Mutating a minibinder against a phage dihydrofolate reductase

The starting design is an 87-residue minibinder that lies against a dihydrofolate reductase from an unclassified Caudoviricetes virus. Every structure and binding change described here is computed from predicted interfaces, and none is measured.

Target sequence: MKLPQIIITTCVTIDGYYCYNGKNIVDHPSVTDKTRILDRAILRMALSQNRNGALVAGQQVIEDLGKLPDNFHMTTVTTNLVDDAVDRAFVIASINPSNIVVMGGRTTYSQFIKANRGNITLIRHVLDFSLGDDCEGSKKFPFDDLKFRDATELSFTQFNNSFLVTESY

Starting binder: MKFDLEKLKKISKKDKKPKKPFKYKLEIIEGDQVFYIENIENGKYKYKYKKNEYEIKIIINKNGGLTVRIKKLKGKGKTLRVKITLL

Predicted complex (target, then binder):
């Protein structure tokens, strides 16, 4: 039996913030409309390759995602509502063999990284700016939780105002 | 996981040009040690650090992507990380 992979997707600034002052980082004034469209396309490509699996996120992230296309049959695990999101996600993905797609927030990212239940594919859409000192009220992707994993592959593609980085752990 | 890079690049080309050229560096991090890949060309590179041996393969895709594959050949590992930094 093939074990599900953990697909973690995030959009971050250069210095790693996925959220600023309670808002999704893609809504930051520095992000162009085309970069927002690009971010959505990246996310939809990741979801389309895993359309029958588990979709894991906090409730606000699920609400911000909105309605998926009708041919996406993902089962949502809302981390604010269940005690054992990791186990639920692996059960869902095993029943209809597929992977687990993990969207934020920070606690959700950390849970799946620290679970040590399988290989991780991290998909980062990296914006071309940093928050720097303007980061009060913002949340970072927990890169330090990956420090104990071996990175086996990195792919990097540069766009006009962002990059796509894919990392395999 | 594969992305349709041609489609994504078409979206990006409709965006405004960056105000300055992007510069970046690619770093290999093993514990507290940081190493640079100075010449980014297609190829395979052997890398030894302490008791570990690695093969680093660099692939430059015609669709504008760069792929780095790191394979541990020998040794018991600390976490090896690859980091890209805008300059």
């Amino acid at each position: 039996m093939k074990l599900p992979q953990i697909i973690i997707t995030t959009c971050v600034t250069i210095d790693g913030y996925y959220c600023y002052n309670g808002k999704n980082i893609v809504d930051h004034p520095s992000v162009t409309d085309k970069t927002r469209i690009l971010d959505r396309a990246i996310l939809r490509m990741a979801l389309s390759q895993n359309r029958n699996g588990a979709l894991v996120a906090g409730q606000q992230v699920i609400e911000d995602l909105g309605k998926l296309p009708d041919n996406f049959h993902m089962t949502t695990v809302t981390t604010n509502l269940v005690d054992d999101a990791v186990d639920r996600a692996f059960v869902i993905a095993s029943i209809n063999p597929s992977n687990i797609v993990v969207m934020g927030g920070r606690t959700t990212y950390s849970q799946f990284i620290k679970a040590n239940r399988g290989n991780i594919t991290l998909i980062r859409h990296v914006l071309d700016f940093s928050l720097g000192d303007d980061c009060e009220g913002s949340k970072k992707f927990p890169f330090d939780d990956l420090k104990f994993r071996d990175a086996t592959e990195l792919s990097f593609t540069q766009f006009n105002n962002s990059f796509l980085v894919t990392e395999s752990y | 996981m594969k992305f349709d890079l041609e489609k994504l690049k078409k979206i990006s080309k409709k965006d405004k040009k960056p105000k300055k050229p992007f510069k970046y560096k690619l770093e290999i991090i093993e514990g507290d040690q940081v190493f640079y890949i100075e010449n980014i060309e297609n190829g395979k590179y052997k890398y030894k650090y302490k008791k570990n041996e690695y093969e680093i393969k660099i692939i430059i895709n015609k669709n504008g992507g760069l792929t780095v594959r790191i394979k541990k050949l020998k040794g018991k590992g600390k976490t090896l990380r690859v980091k890209i930094t805008l300059l």

The binder's N-terminus and first helix set M1, F3, L8 and I11 against a largely nonpolar patch that includes target L38, I42, M45 and I123. The following loop reaches target T32, T35, N160 and N161. Further along, the binder's fifth strand pairs with the backbone of target T152, L154 and F156. Each round mutates the incumbent, the best binder so far.

Round 1. How does L66V, in the binder's fifth strand, affect the interface?

Result: The modelled interface improves greatly, and this variant becomes the incumbent. Like leucine, valine touches target F156 and hydrogen-bonds to it through the backbone. Binder F22 gains target I14 and L127, and binder Y24 gains target F163, although binder L80 loses its backbone bonds and binder L86 loses target I14. Valine is smaller and favors strands, so it may let the neighboring aromatics settle closer.

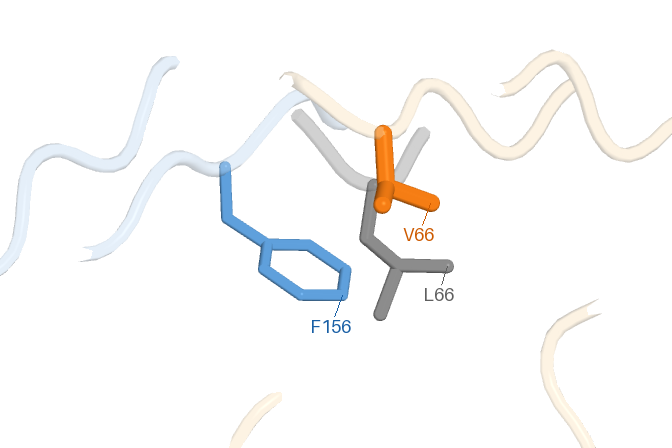
L66V beside target F156, with the old side chain gray, the new one orange and target residues blue. The close-ups each come from a single predicted structure, whose polar contacts are dashed; a bond that most other predictions lack is treated as absent in the text.

Round 2. What follows from combining D15Y, just after the helix, with L80D in the sixth strand?

Result: The pair ranks far worse. Binder D15 hydrogen-bonds to target T32, T35 and N161. Tyrosine finds the backbone of target K34 and T35 but gives up T32 and N161. Binder L80 only grazes target T152, and aspartate makes no lasting contact. Either mutation could be responsible.

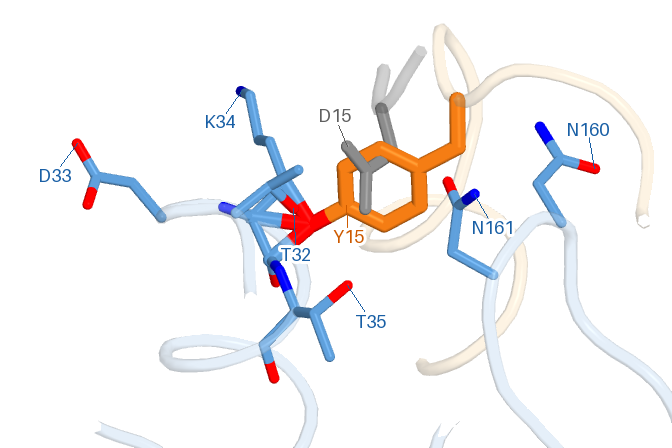
D15Y with target T32, D33, K34, T35, N160 and N161.

Round 3. What does K13Y do near the end of the helix?

Result: Predicted affinity decreases sharply. Lysine hardly reaches target N160, whereas tyrosine rests against target F159 and N160. However, binder K14 loses target K34 and binder D15 loses target T32. The ring may win its contacts by displacing its neighbors.

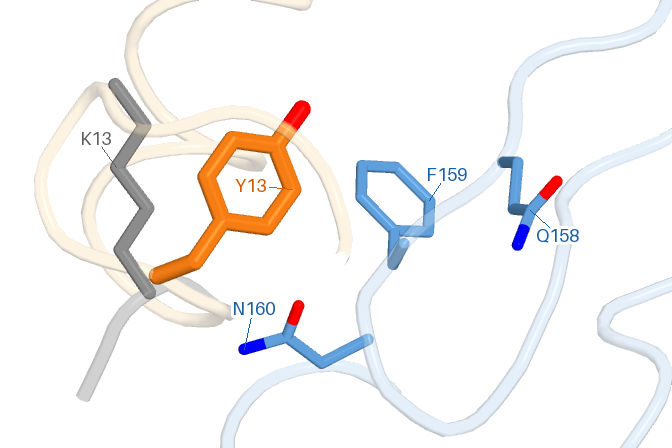
K13Y with target Q158, F159 and N160.

Round 4. How does G77M fare in the loop before the sixth strand?

Result: It is predicted to be highly damaging. Glycine has no stable contact, methionine merely brushes target D150, and binder T79 loses target T152. These small changes do not explain the drop, though the loop may need a backbone shape that glycine adopts most easily.

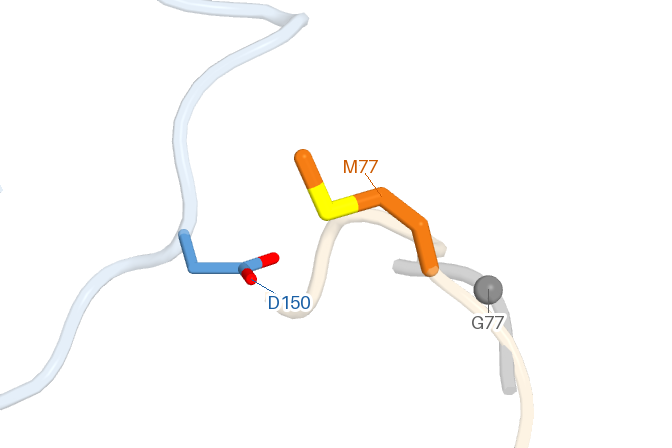
G77M near target D150, with the old binder laid onto the new pose.

Round 5. What is the effect of K72R in the fifth strand?

Result: It is predicted to be tolerated, ranking about level, and the incumbent stays. Neither side chain holds a contact with the target, and binder T79 simply trades target T152 for D150. Keeping the positive charge at a site off the interface plausibly changes little.

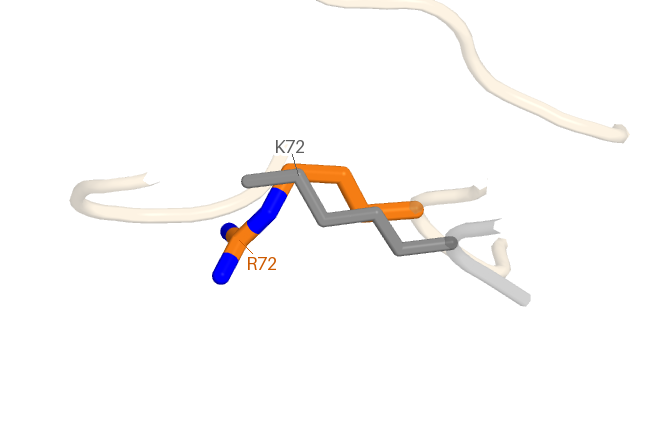
K72R, with no target residue close enough to be drawn.

Round 6. What happens with F3L, near the N-terminus?

Result: The modelled interface deteriorates severely. Phenylalanine spans target I42, M45, I123 and L164, while leucine keeps only M45 and L164. Binder L5 also loses target T157, and binder F22 loses target I14 and L127. Leucine is hydrophobic too, but seems too small to bridge the target's helix and sheet.

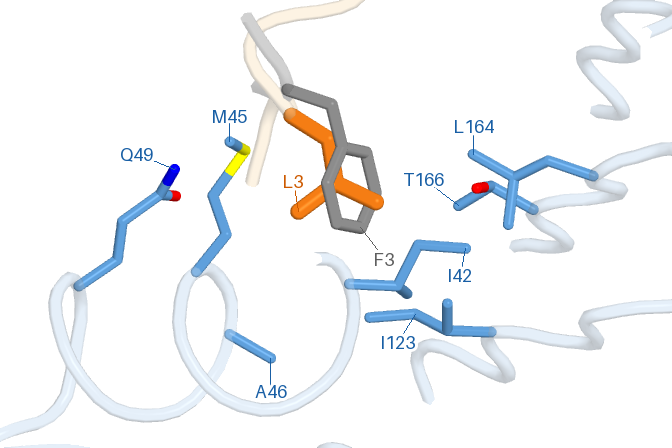
F3L with target I42, M45, A46, Q49, I123, L164 and T166.

Round 7. How do F3L and G77M behave together?

Result: This combination ranks far below the incumbent, as each mutation does alone. Leucine again misses target I42 and I123, and methionine only skims target D150 and A151. A new salt bridge from binder R81 to target D144 does not make up the difference.

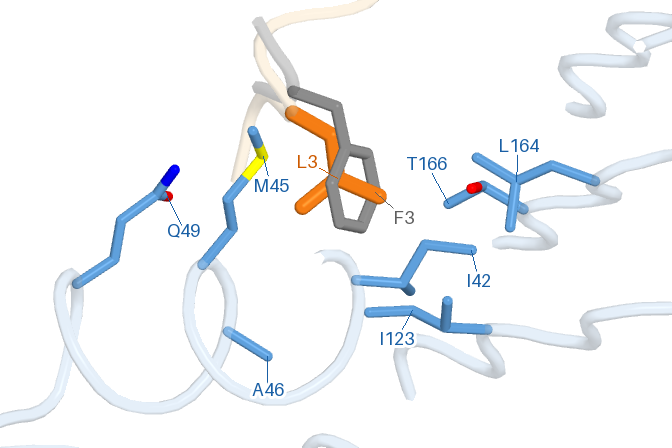
F3L in the double mutant, with target I42, M45, A46, Q49, I123, L164 and T166.

Round 8. Where does P18F, in the loop after the helix, leave the design?

Result: It is predicted to diminish binding greatly. Proline sits against target N160, but phenylalanine finds no consistent partner. Binder F22 loses target I14 and L127, and binder L26 loses target L154. Proline restricts the backbone, so it may help position the chain that follows.

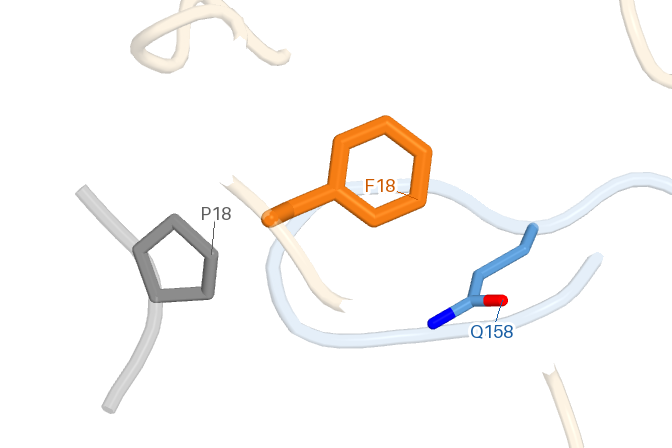
P18F near target Q158, with the old binder laid onto the new pose.

Round 9. What comes of K14H at the end of the helix?

Result: Predicted affinity decreases, though less steeply than with P18F. Lysine lies against target K34, which histidine scarcely reaches. Binder L86 gains target I14, but contacts of binder F22, L26 and T79 slip. Since the lysines share a charge, their contact probably relies on long carbon chains, which histidine lacks.

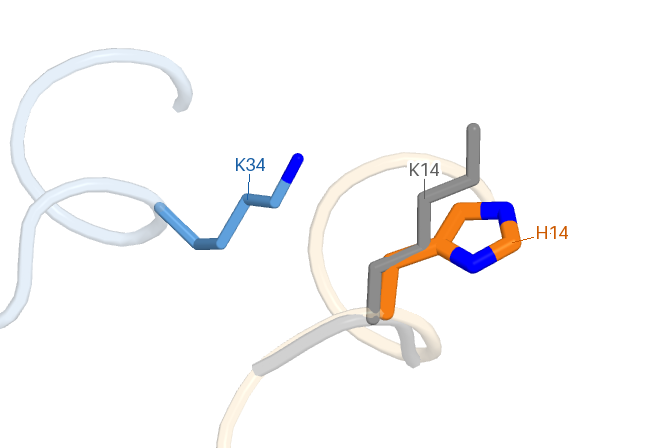
K14H beside target K34.

Round 10. What does D15Y do on its own?

Result: It ranks much worse, so L80D is not needed for a large drop. Aspartate's hydrogen bonds to target T32, T35 and N161 disappear, leaving tyrosine in faint contact with target N160. As in round 2, binder F22 loses target I14, L127 and D128. A compact carboxylate appears to suit these hydroxyl and amide groups better than a bulky ring.

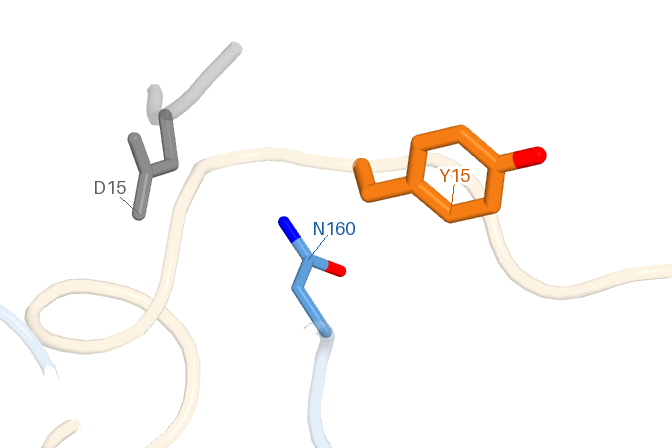
D15Y near target N160, with the old binder laid onto the new pose.

Round 11. How does the fifth strand respond to V68P with I70L?

Result: The pair is predicted to be very damaging, and the binder can no longer be placed reliably. In the incumbent, binder V68 and I70 pair with the backbone of target L154 and T152, respectively. Proline has no amide hydrogen to donate and distorts strands, making it the likelier cause, but neither mutation is tested alone.

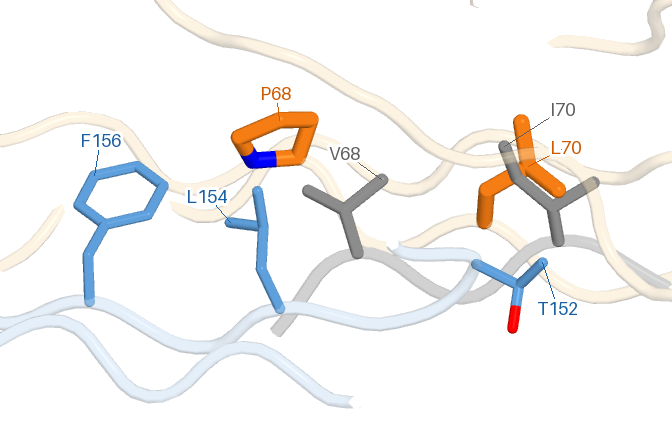
V68P and I70L with target T152, L154 and F156, the variant laid onto the earlier design's pose.

Round 12. What changes with the loop mutation P18H?

Result: Predicted affinity falls a long way. In place of proline's contact with target N160, histidine hydrogen-bonds to target D128 and N161, and binder K17 adds a salt bridge to target D128. Yet binder F22 loses target I14 and L127, as it does with P18F. Both replacements suggest that proline's hold on the loop matters more than added polar bonds.

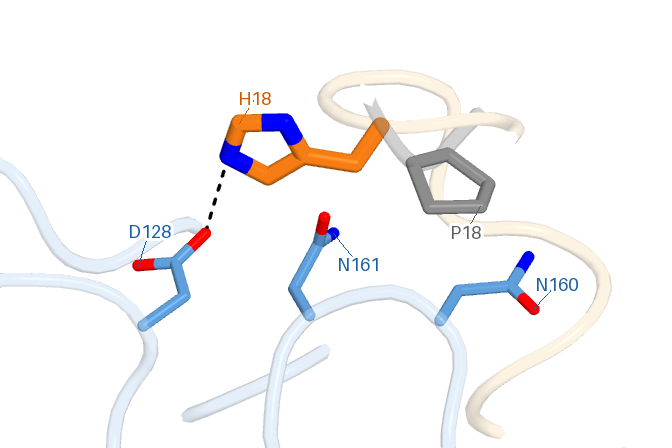
P18H with target D128, N160 and N161.

Round 13. How does M1I play out at the tip of the chain?

Result: The variant ranks far worse, and its position on the target becomes uncertain. Methionine nestles among target I7, A46, Q49 and I123. Its flexible, unbranched side chain may fit where isoleucine cannot, but without a dependable structure this remains a guess.

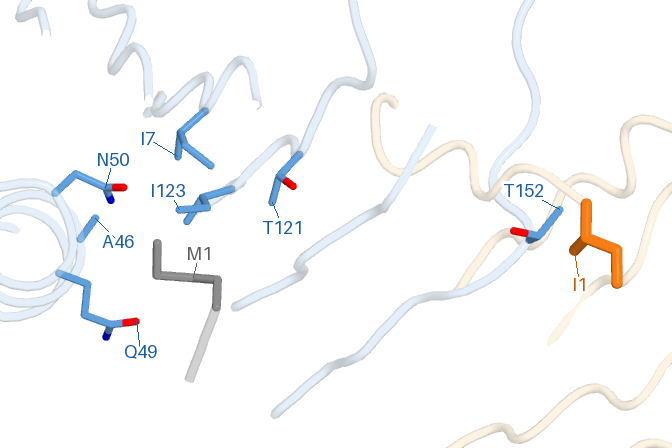
M1I with target I7, A46, Q49, N50, T121, I123 and T152, the variant laid onto the earlier design's pose.

Round 14. What about D4Y, just before the helix, together with T67Y in the fifth strand?

Result: Together they are predicted to diminish binding drastically, and no trustworthy arrangement of the complex emerges. In the incumbent, binder D4 touches target M45, while binder T67 touches target E153 and hydrogen-bonds to target S155. Tyrosine could crowd either site, and the effects cannot be separated.

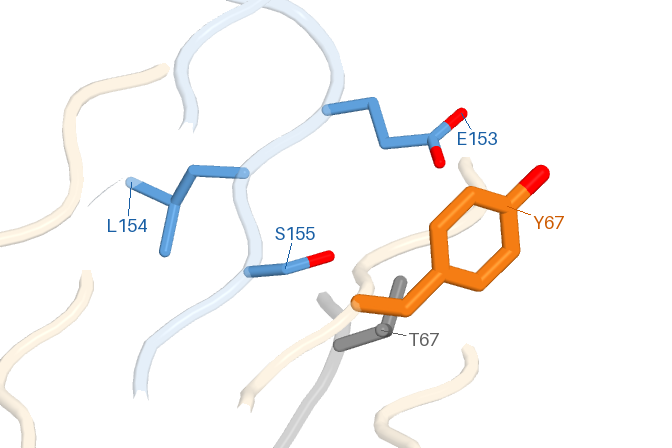
T67Y with target E153, L154 and S155, the variant laid onto the earlier design's pose.

Round 15. What does L86Y bring to the sixth strand?

Result: The modelled interface deteriorates greatly. Tyrosine keeps leucine's contacts with target V126 and F163 and adds target I14. Despite some other gains, binder V82 loses its backbone bond to target A151, and binder L26 shifts off target L154. The larger ring may push the sheet out of alignment.

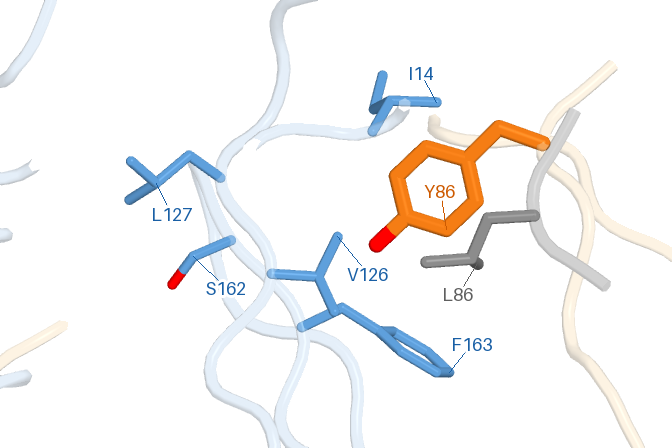
L86Y with target I14, V126, L127, S162 and F163.

Round 16. How does K72R fare alongside R81A in the sixth strand?

Result: The pair is predicted to be advantageous and becomes the incumbent. Binder position 72 remains clear of the target. Binder R81 leans on target D150, whereas alanine sits against target A151, and binder T79 loses target T152. Because K72R alone is neutral, R81A probably supplies the gain, although it is never tested alone. A small side chain may let the strand lie more snugly.

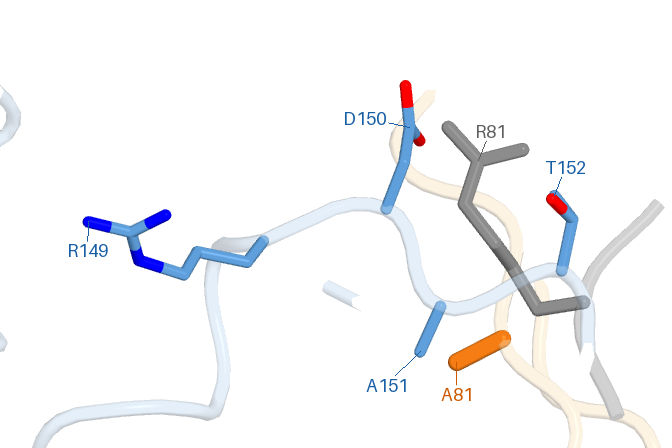
R81A with target R149, D150, A151 and T152.

The best design overall carries L66V, K72R and R81A. It ranks far better than the start, and its interface is predicted with confidence.

Final binder: MKFDLEKLKKISKKDKKPKKPFKYKLEIIEGDQVFYIENIENGKYKYKYKKNEYEIKIIINKNGGVTVRIKRLKGKGKTLAVKITLL

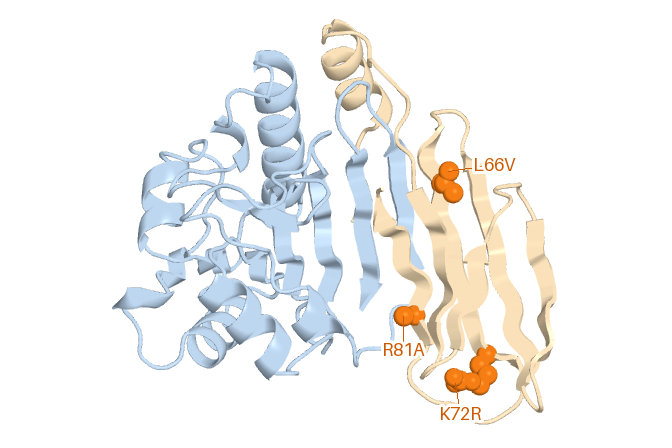
The final complex, with the target pale blue, the binder pale orange and side chains that differ from the start as orange spheres.

For this target, the predictions favor a binder that covers the nonpolar patch around target I42, M45 and I123, with methionine at binder position 1 and phenylalanine at 3, beside the untested L8 and I11. Along the target's polar loops, they favor a long lysine at binder position 14, a hydrogen-bonding aspartate at 15 and proline at 18.

At the target's strand edge, the preferred design keeps backbone pairing through binder V66, V68 and I70. It surrounds target L154, F156 and F163 with hydrophobic side chains, including binder F22, Y24, L26 and I84. Valine is favored at binder position 66, glycine at 77, leucine at 86 and probably alanine at 81, while 72 accepts lysine or arginine.

The predictions argue against shrinking binder F3, against large rings at binder positions 13, 15, 18 and 86, and probably against proline in the pairing strand. A mutation that adds contacts can still lower predicted affinity when established ones are lost nearby.